Tuning a nanobody against a heavy metal-binding domain protein

The target is a heavy metal-binding domain-containing protein from Cellvibrionales: MPFITDAQFADRTILRTIGVVQGSTVRSKSLPAELSSDHVTLPGAELVTFTADLSEARSQAVDRMKIQAFIQGANAVVSTHFNTSMIDLGATEILVYGTAVIVASPTI

The starting nanobody, numbered sequentially like the target: QVQLQESGGGLVQAGGSLRLSCVASGRLSDNYSVVWFRQAPGKERKFVAAIKRKRKLIAESVKGRFTISRDNAKNTVHLQMNSLKPEDTAVYYCHSSSKSGLYEYWGKGTQVTVSS

Predicted structure:
Amino acid sequence: MPFITDAQFADRTILRTIGVVQGSTVRSKSLPAELSSDHVTLPGAELVTFTADLSEARSQAVDRMKIQAFIQGANAVVSTHFNTSMIDLGATEILVYGTAVIVASPTI
Amino acid sequence: QVQLQESGGGLVQAGGSLRLSCVASGRLSDNYSVVWFRQAPGKERKFVAAIKRKRKLIAESVKGRFTISRDNAKNTVHLQMNSLKPEDTAVYYCHSSSKSGLYEYWGKGTQVTVSS
Repeated sequence: MPFITDAQFADRTILRTIGVVQGSTVRSKSLPAELSSDHVTLPGAELVTFTADLSEARSQAVDRMKIQAFIQGANAVVSTHFNTSMIDLGATEILVYGTAVIVASPTI
Repeated sequence: QVQLQESGGGLVQAGGSLRLSCVASGRLSDNYSVVWFRQAPGKERKFVAAIKRKRKLIAESVKGRFTISRDNAKNTVHLQMNSLKPEDTAVYYCHSSSKSGLYEYWGKGTQVTVSS
């Protein structure tokens, strides 16, 4: 299922707007291995464990949005937005939302 | 009342294949979607694949390895899992819901274990 940040596809016509769809996940903060008590971290170094966890969380949120769109009969999502929020005690919410649509097959 | 039952799980070596089945004991209309989820110990339940009529959706992490199909005559949905990896180890659940979300059904799950 394609999803885009623009409101329109260059090569497809929107036949029907279905509605708003969204997916979210909340991840508790865990101490990365790079910040463990016996670990020395250089200033400005990448926190590889956080990068991996947040990337996985974004993928999960996108999948949840796509499932909602699929169940409602959509074949695409347009006007997609991502939001990352810190909530209580360092927990992080990843939110994605957009407009579920039915698009025509590409003209070829 | 609809009841869902998963089957076909088990122990398999990495690179092997399994075919999961989700059988509905009642009548599901064509408007019901069937979704496979998986849950590894200590992790959240994750999407794997979905089917509604002829439309299919596959999670990016399993695209090209897993396929989903429906046998309407047997009221059964299949998940074909090829090129299995240790990270595919999880309990696999089938789920069905109406478009409105008013009617939802879950299976009890089937264990899949992939050994290295």

All structures and outcomes here are computed predictions, with no experiment to confirm them.

Does Lys52Arg/Lys99Ser/Gly101Phe make the starting nanobody a better or a worse binder? A better one, the prediction says. In CDR3, Gly101 has no lasting contact, whereas Phe101 lies against the target's helical residues Gln68, Ile71 and Gln72. In CDR2, Arg52 keeps lysine's contact with target Phe70 and its hydrogen bond to the Ile71 backbone, and also packs against Ile71 and Gly73. Ser99 gives up most of lysine's contact with target Gln72. Covering more of the helix plausibly explains the gain, and all three substitutions carry forward as the running best.

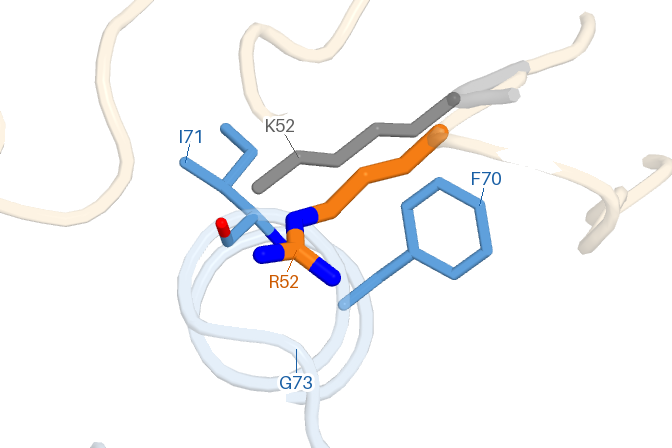
Lys52Arg beside target Phe70, Ile71 and Gly73, with the old side chain gray, the new one orange and target residues blue. Here and below, any dashes link polar atoms that lie close in one sampled model; some don't hold up in repeat predictions, and the text doesn't count them.

Is Ala50Ser/Ser98Tyr expected to raise affinity? No, predicted binding is far worse, and the design has no reliable placement on the target. Ala50 in CDR2 normally rests against target Phe70, while Ser98 in CDR3 only grazes Ile71. A hydroxyl may be unwelcome beside the Phe70 ring, or tyrosine may not fit, but the two effects can't be separated.

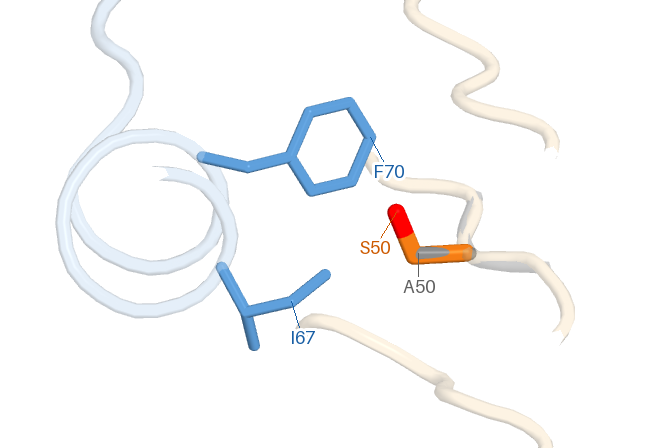
Ala50Ser overlaid on the earlier pose, near target Ile67 and Phe70.

Does Ser33His/Arg52Ser/Ser99Asp leave the nanobody binding better or worse than the running best? Worse, as modelled. His33 in CDR1 touches target Ile71 as serine did, but Ser52 retains only Phe70, losing arginine's contacts with Ile71 and Gly73 and its backbone hydrogen bond. Asp99 stays marginal, and binder Glu44 loses a salt bridge to target Arg27. The shorter reach at position 52 is a likely contributor.

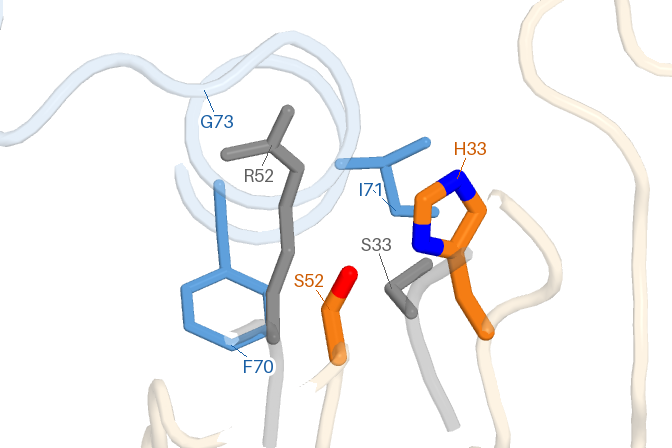
Arg52Ser and Ser33His with target Phe70, Ile71 and Gly73.

If Ser33Phe/Ala50Leu/Leu57Tyr were the only difference from the running best, would binding stay the same? No, it is predicted to fall sharply, with no dependable pose. All three positions already touch the target: Ser33 at Ile71, Ala50 at Phe70, and CDR2's Leu57 at Ile67 and Phe70. Enlarging them together probably overfills the space, even though hydrophobic side chains suit this surface chemically.

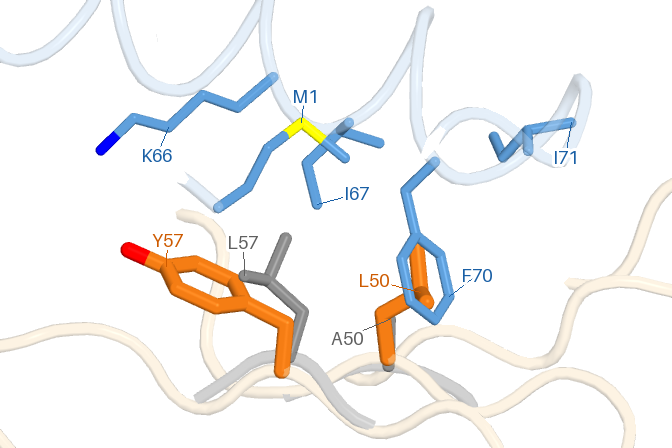
Leu57Tyr and Ala50Leu overlaid on the earlier pose, near target Lys66, Ile67, Phe70 and Ile71.

Would you expect a better or a worse binder from Arg52Ile/Phe101Tyr? The prediction is for a far worse one, whose position on the target is uncertain. Isoleucine's side chain cannot make the hydrogen bond that Arg52 offers the target's Ile71 backbone. Tyrosine adds a hydroxyl to the ring that covers Gln68, Ile71 and Gln72. Either change could be responsible.

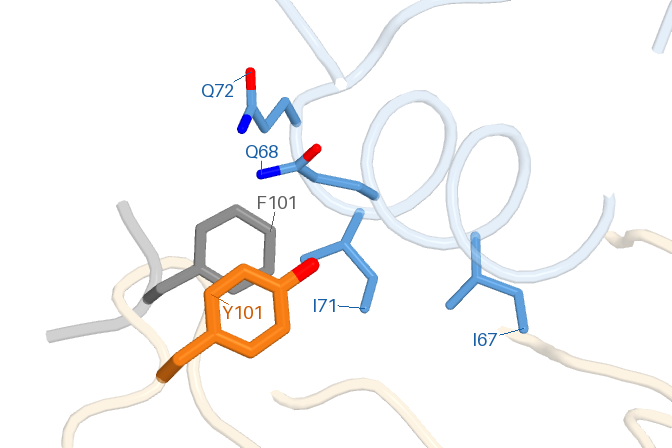
Phe101Tyr with target Ile67, Gln68, Ile71 and Gln72.

Does Ile51Arg/Phe101Thr bring a gain in affinity? No, it brings a large predicted loss. Position 51 in CDR2 only brushes target Phe70 with either side chain. Thr101 holds none of phenylalanine's contacts, and new packing between binder Val35 and target Ile67 doesn't compensate. Losing the ring is the visible cost, though a charge at position 51 might also disturb the nanobody itself.

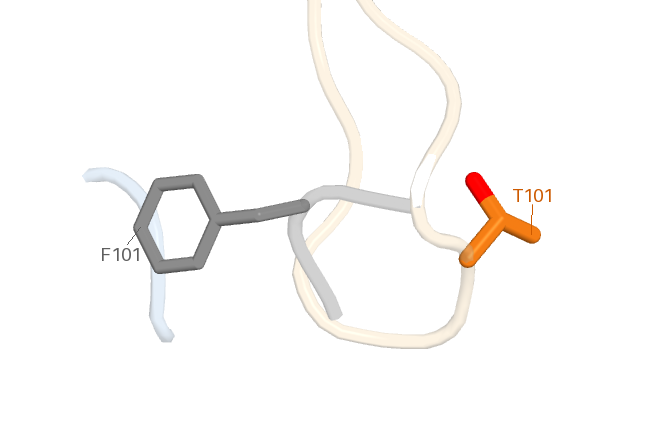
Phe101Thr, with the old binder overlaid on the new pose and no target residue near enough to draw.

With Arg55Gly/Ser97Tyr/Ser99Gln, is binding better or worse than in the running best? It is computed to be worse. In CDR3, Tyr97 packs against target Ile71 and Gln99 hydrogen-bonds to the Gln72 backbone, while Arg52 adds backbone bonds to Phe70 and Gly73. But CDR2's Arg55 had covered target Phe70 and Asn75 and bonded to the Ala74 backbone, and glycine merely skims Phe70. That loss may outweigh the additions.

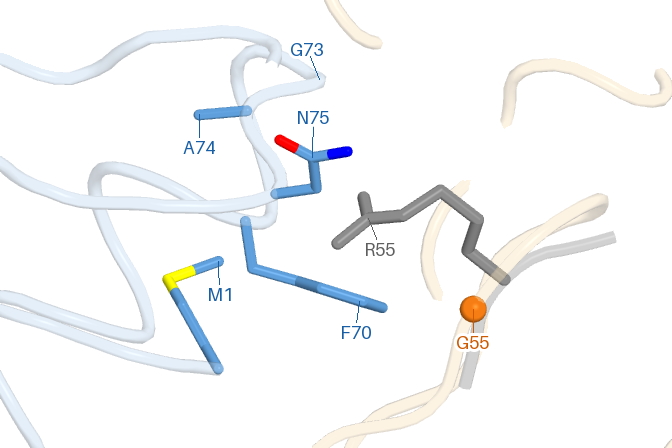
Arg55Gly with target Phe70, Gly73, Ala74 and Asn75.

Would binding hold steady if the running best differed only by Ile58Phe/Ser97Val? No, it is predicted to increase. Ser97 hardly reaches target Ile71, whereas Val97 packs against it, pairing two branched hydrocarbon side chains. Position 58 in CDR2 has no persistent target contact before or after. Valine offers the more direct explanation, although an indirect effect of Phe58 remains possible. Both join the running best.

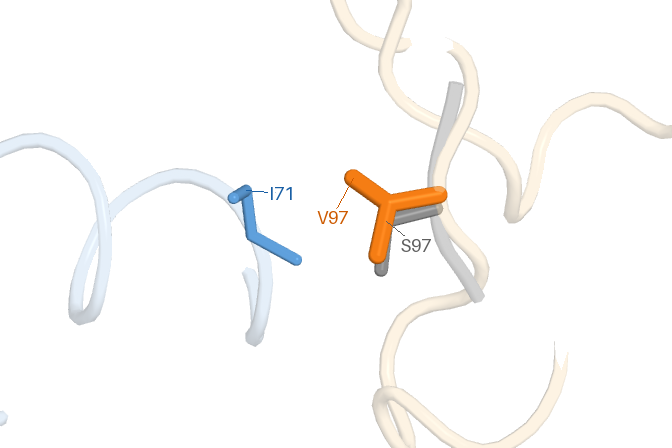
Ser97Val beside target Ile71.

Does Val35Tyr/Ser99Arg/Phe101Met turn this into a better or a worse binder? A much worse one, by prediction. Val35 in CDR1 sits against target Ile67, but the larger tyrosine only skims Ile67, Phe70 and Ile71. Arg99 finds no stable partner, Met101 just grazes Ile71, and binder Ser33 loses its packing on that residue. Binder Glu60 gains a salt bridge with target Lys66, yet the overall pattern suggests that tyrosine props the surfaces apart.

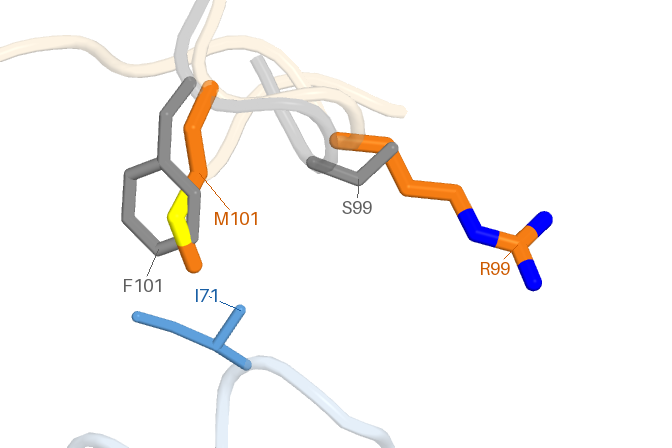
Phe101Met and Ser99Arg near target Ile71, with the old binder overlaid on the new pose.

Is Ala50Trp/Arg52Val/Leu57Glu an affinity-improving combination? No, modelled binding is far weaker, and no convincing complex forms. All three CDR2 positions touch target Phe70. Tryptophan demands much more room than alanine, valine lacks arginine's reach toward Gly73, and glutamate puts a charge where leucine covered Lys66, Ile67 and Phe70. Any attraction to Lys66 appears insufficient to offset these changes.

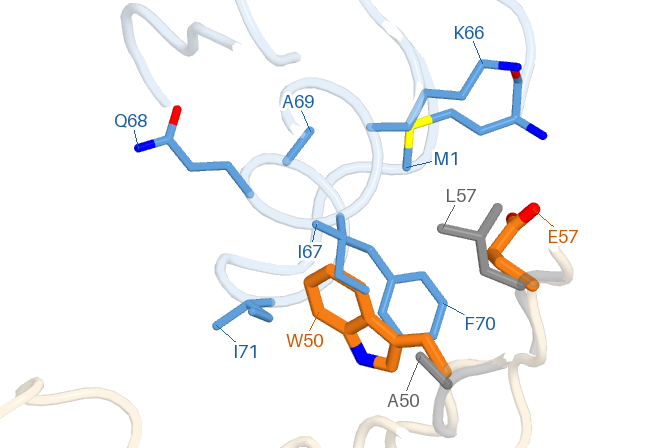
Leu57Glu and Ala50Trp overlaid on the earlier pose, near target Lys66, Ile67, Phe70 and Ile71.

How does Ala50Phe/Arg55Gly/Ser98Gln compare with the running best? Its predicted binding is far worse, again without a trustworthy pose. Gly55 removes the side chain that reached target Ala74 and Asn75, and Gln98 lengthens a residue at the fringe of Ile71. The earlier Gly55 design still docked, so suspicion falls more on Gln98 or on Phe50 crowding target Phe70.

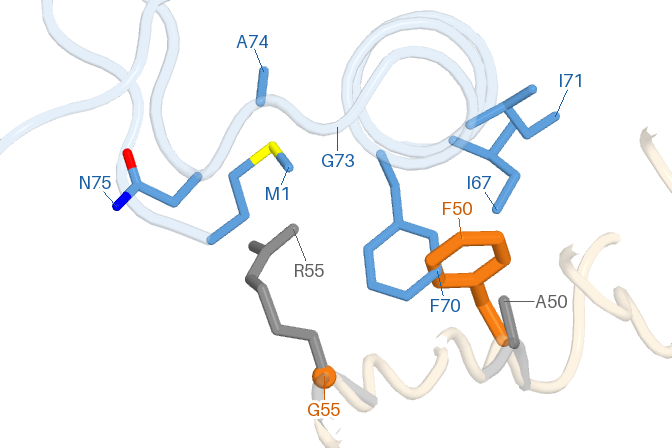
Arg55Gly and Ala50Phe overlaid on the earlier pose, near target Phe70, Ile71, Ala74 and Asn75.

If Ser33Asn/Arg55Ile were the only change, would binding remain the same? No, a steep decrease is predicted. Asn33 keeps its contact with target Ile71 and adds a hydrogen bond to that residue's backbone. Ile55 still meets Phe70 but loses Asn75 and the Ala74 backbone bond, and binder Phe101 slips off Gln68. Together with the glycine designs, this suggests that position 55 benefits from arginine's length and polar tip.

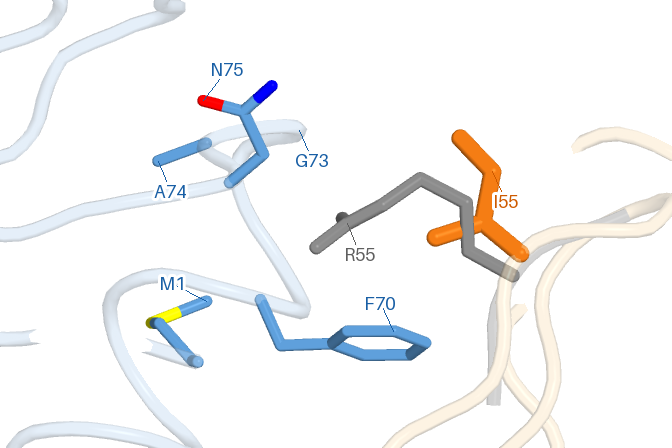
Arg55Ile with target Phe70, Gly73, Ala74 and Asn75.

Is the binder better or worse with Val35Asn/Ala50Met/Ser99Trp? Far worse in the prediction, which cannot place it with confidence. Asparagine puts a polar group where Val35 met target Ile67, methionine adds bulk against Phe70, and tryptophan greatly enlarges a residue that only brushed Ile71 and Gln72. Every replacement of Ala50 so far has lacked a reliable pose, though each came with other substitutions.

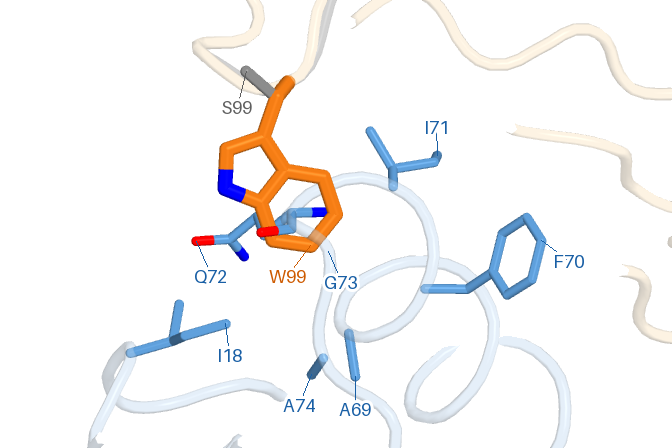
Ser99Trp overlaid on the earlier pose, near target Phe70, Ile71, Gln72 and Gly73.

Does Ser99Tyr/Phe101Ile improve affinity? No, predicted affinity drops a long way. Tyr99 gains packing against target Gln72, but Ile101 has no lasting contact with the target, and binder Arg52 loses Gly73. Isoleucine, like threonine, branches close to the backbone and may lack the shape to reach the helix, so hydrophobicity alone seems insufficient at position 101.

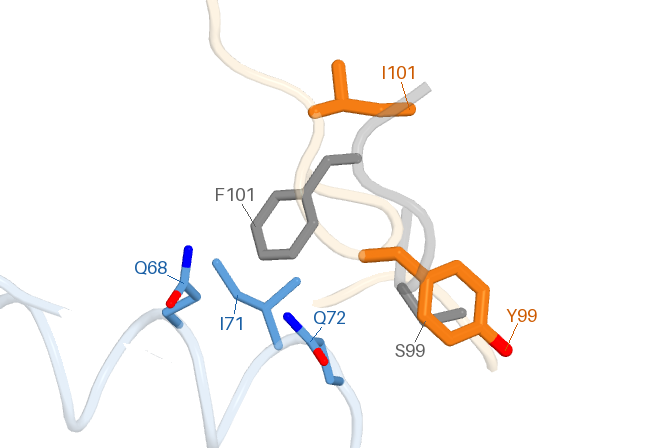
Phe101Ile and Ser99Tyr with target Gln68, Ile71 and Gln72.

Does Lys56Thr/Ser99Gln/Phe101Leu leave binding better or worse than the running best? Neither; the predictions look about equal. Leu101, which branches farther out than isoleucine, keeps target Ile71 and Gln72 while giving up Gln68. Gln99 packs against Gln72 and hydrogen-bonds to its backbone, perhaps making up the difference. Position 56 in CDR2 only grazes Phe70 either way. The running best is unchanged.

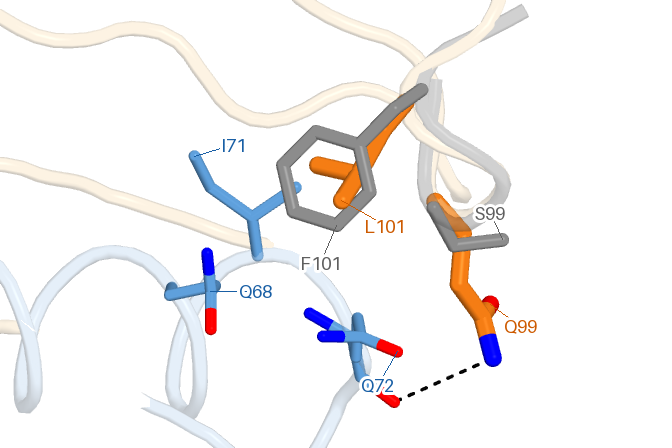
Phe101Leu and Ser99Gln with target Gln68, Ile71 and Gln72.

Would binding stay the same with Val34Thr/Ser99Arg/Phe101Leu? Yes, it is predicted to stay about level, so these substitutions aren't kept. Leu101 again holds target Ile71 and Gln72, and position 34 in CDR1 stays clear of the interface. Arg99 now packs against Gln72 and bonds to its backbone, but sits near the like charge of target Arg16, while binder Arg52 loses Gly73. The gains and costs may cancel.

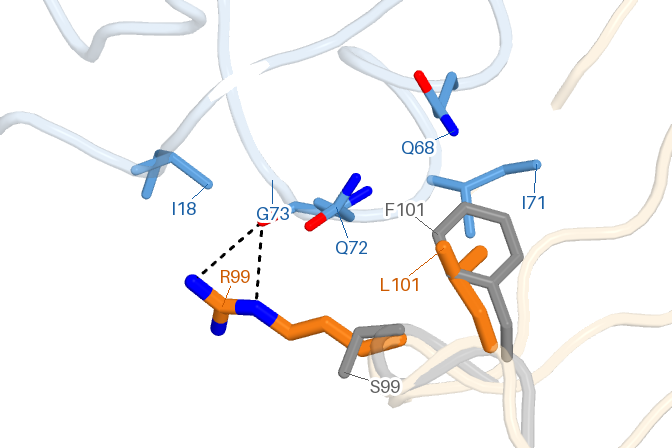
Phe101Leu and Ser99Arg with target Gln68, Ile71, Gln72 and Gly73.

Does Val34Thr/Lys56Thr/Leu57Met make a better or a worse binder? A better one is predicted, and all three substitutions are kept. Met57 preserves leucine's contacts with target Lys66, Ile67 and Phe70 and extends to Met1, while the binder's framework Phe37 gains contact with Ile67. Thr34 still has no regular target contact, and Thr56 remains marginal. Both threonines appeared in designs that came out level, which points toward the flexible methionine without isolating it.

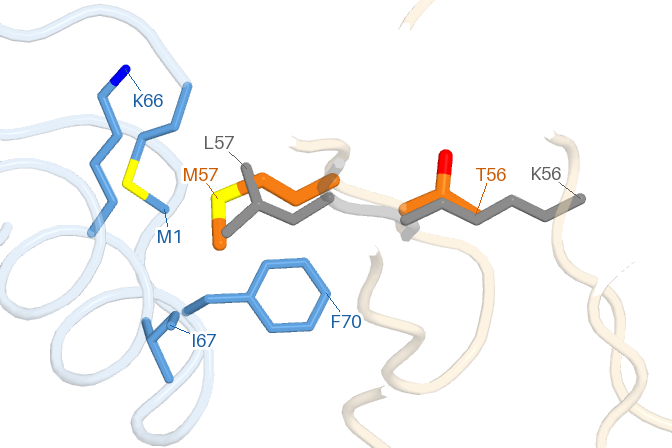
Leu57Met and Lys56Thr with target Met1, Lys66, Ile67 and Phe70.

That design is the best overall, with a confidently modelled interface and far better predicted binding than the start. It carries Val34Thr/Lys52Arg/Lys56Thr/Leu57Met/Ile58Phe/Ser97Val/Lys99Ser/Gly101Phe, and its sequence is: QVQLQESGGGLVQAGGSLRLSCVASGRLSDNYSTVWFRQAPGKERKFVAAIRRKRTMFAESVKGRFTISRDNAKNTVHLQMNSLKPEDTAVYYCHSVSSSFLYEYWGKGTQVTVSS

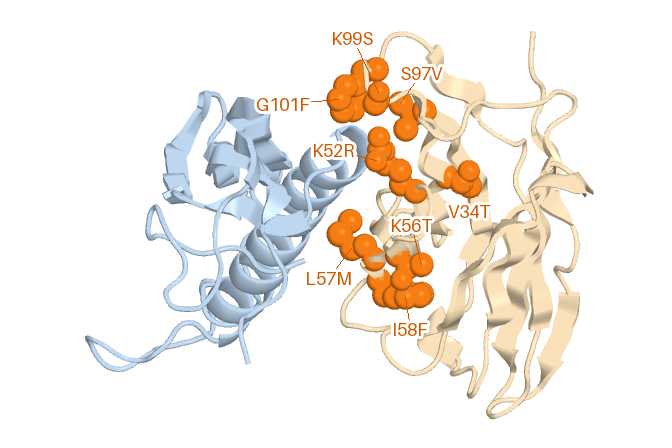
The whole final complex, with the target pale blue, the binder pale orange and side chains that differ from the start as orange spheres.

The predictions favor a close, largely hydrophobic fit around the target's helical Ile67, Phe70 and Ile71. On the binder, that means small residues at 33 and 50, valine at 35 and 97, and methionine at 57. Position 101 does best with phenylalanine across target Gln68, Ile71 and Gln72, although leucine is tolerated alongside glutamine or arginine at 99. Arginines at 52 and 55 suit Phe70 and the end of the helix, though their backbone hydrogen bonds vary between models and are absent from the final one.

The binder's framework matters too. Phe37 and Phe47 cover target Ile67, Glu44 pairs with target Arg27 and Arg64, and Lys46 pairs with target Glu56.

Since substitutions always came in groups, the warnings are inferences. The predictions argue against replacing binder Ala50, shortening either arginine, putting threonine or isoleucine at 101, or forcing bulky rings into positions 33, 35 and 57. They favor modest extensions that cover more of the helix while keeping the existing fit.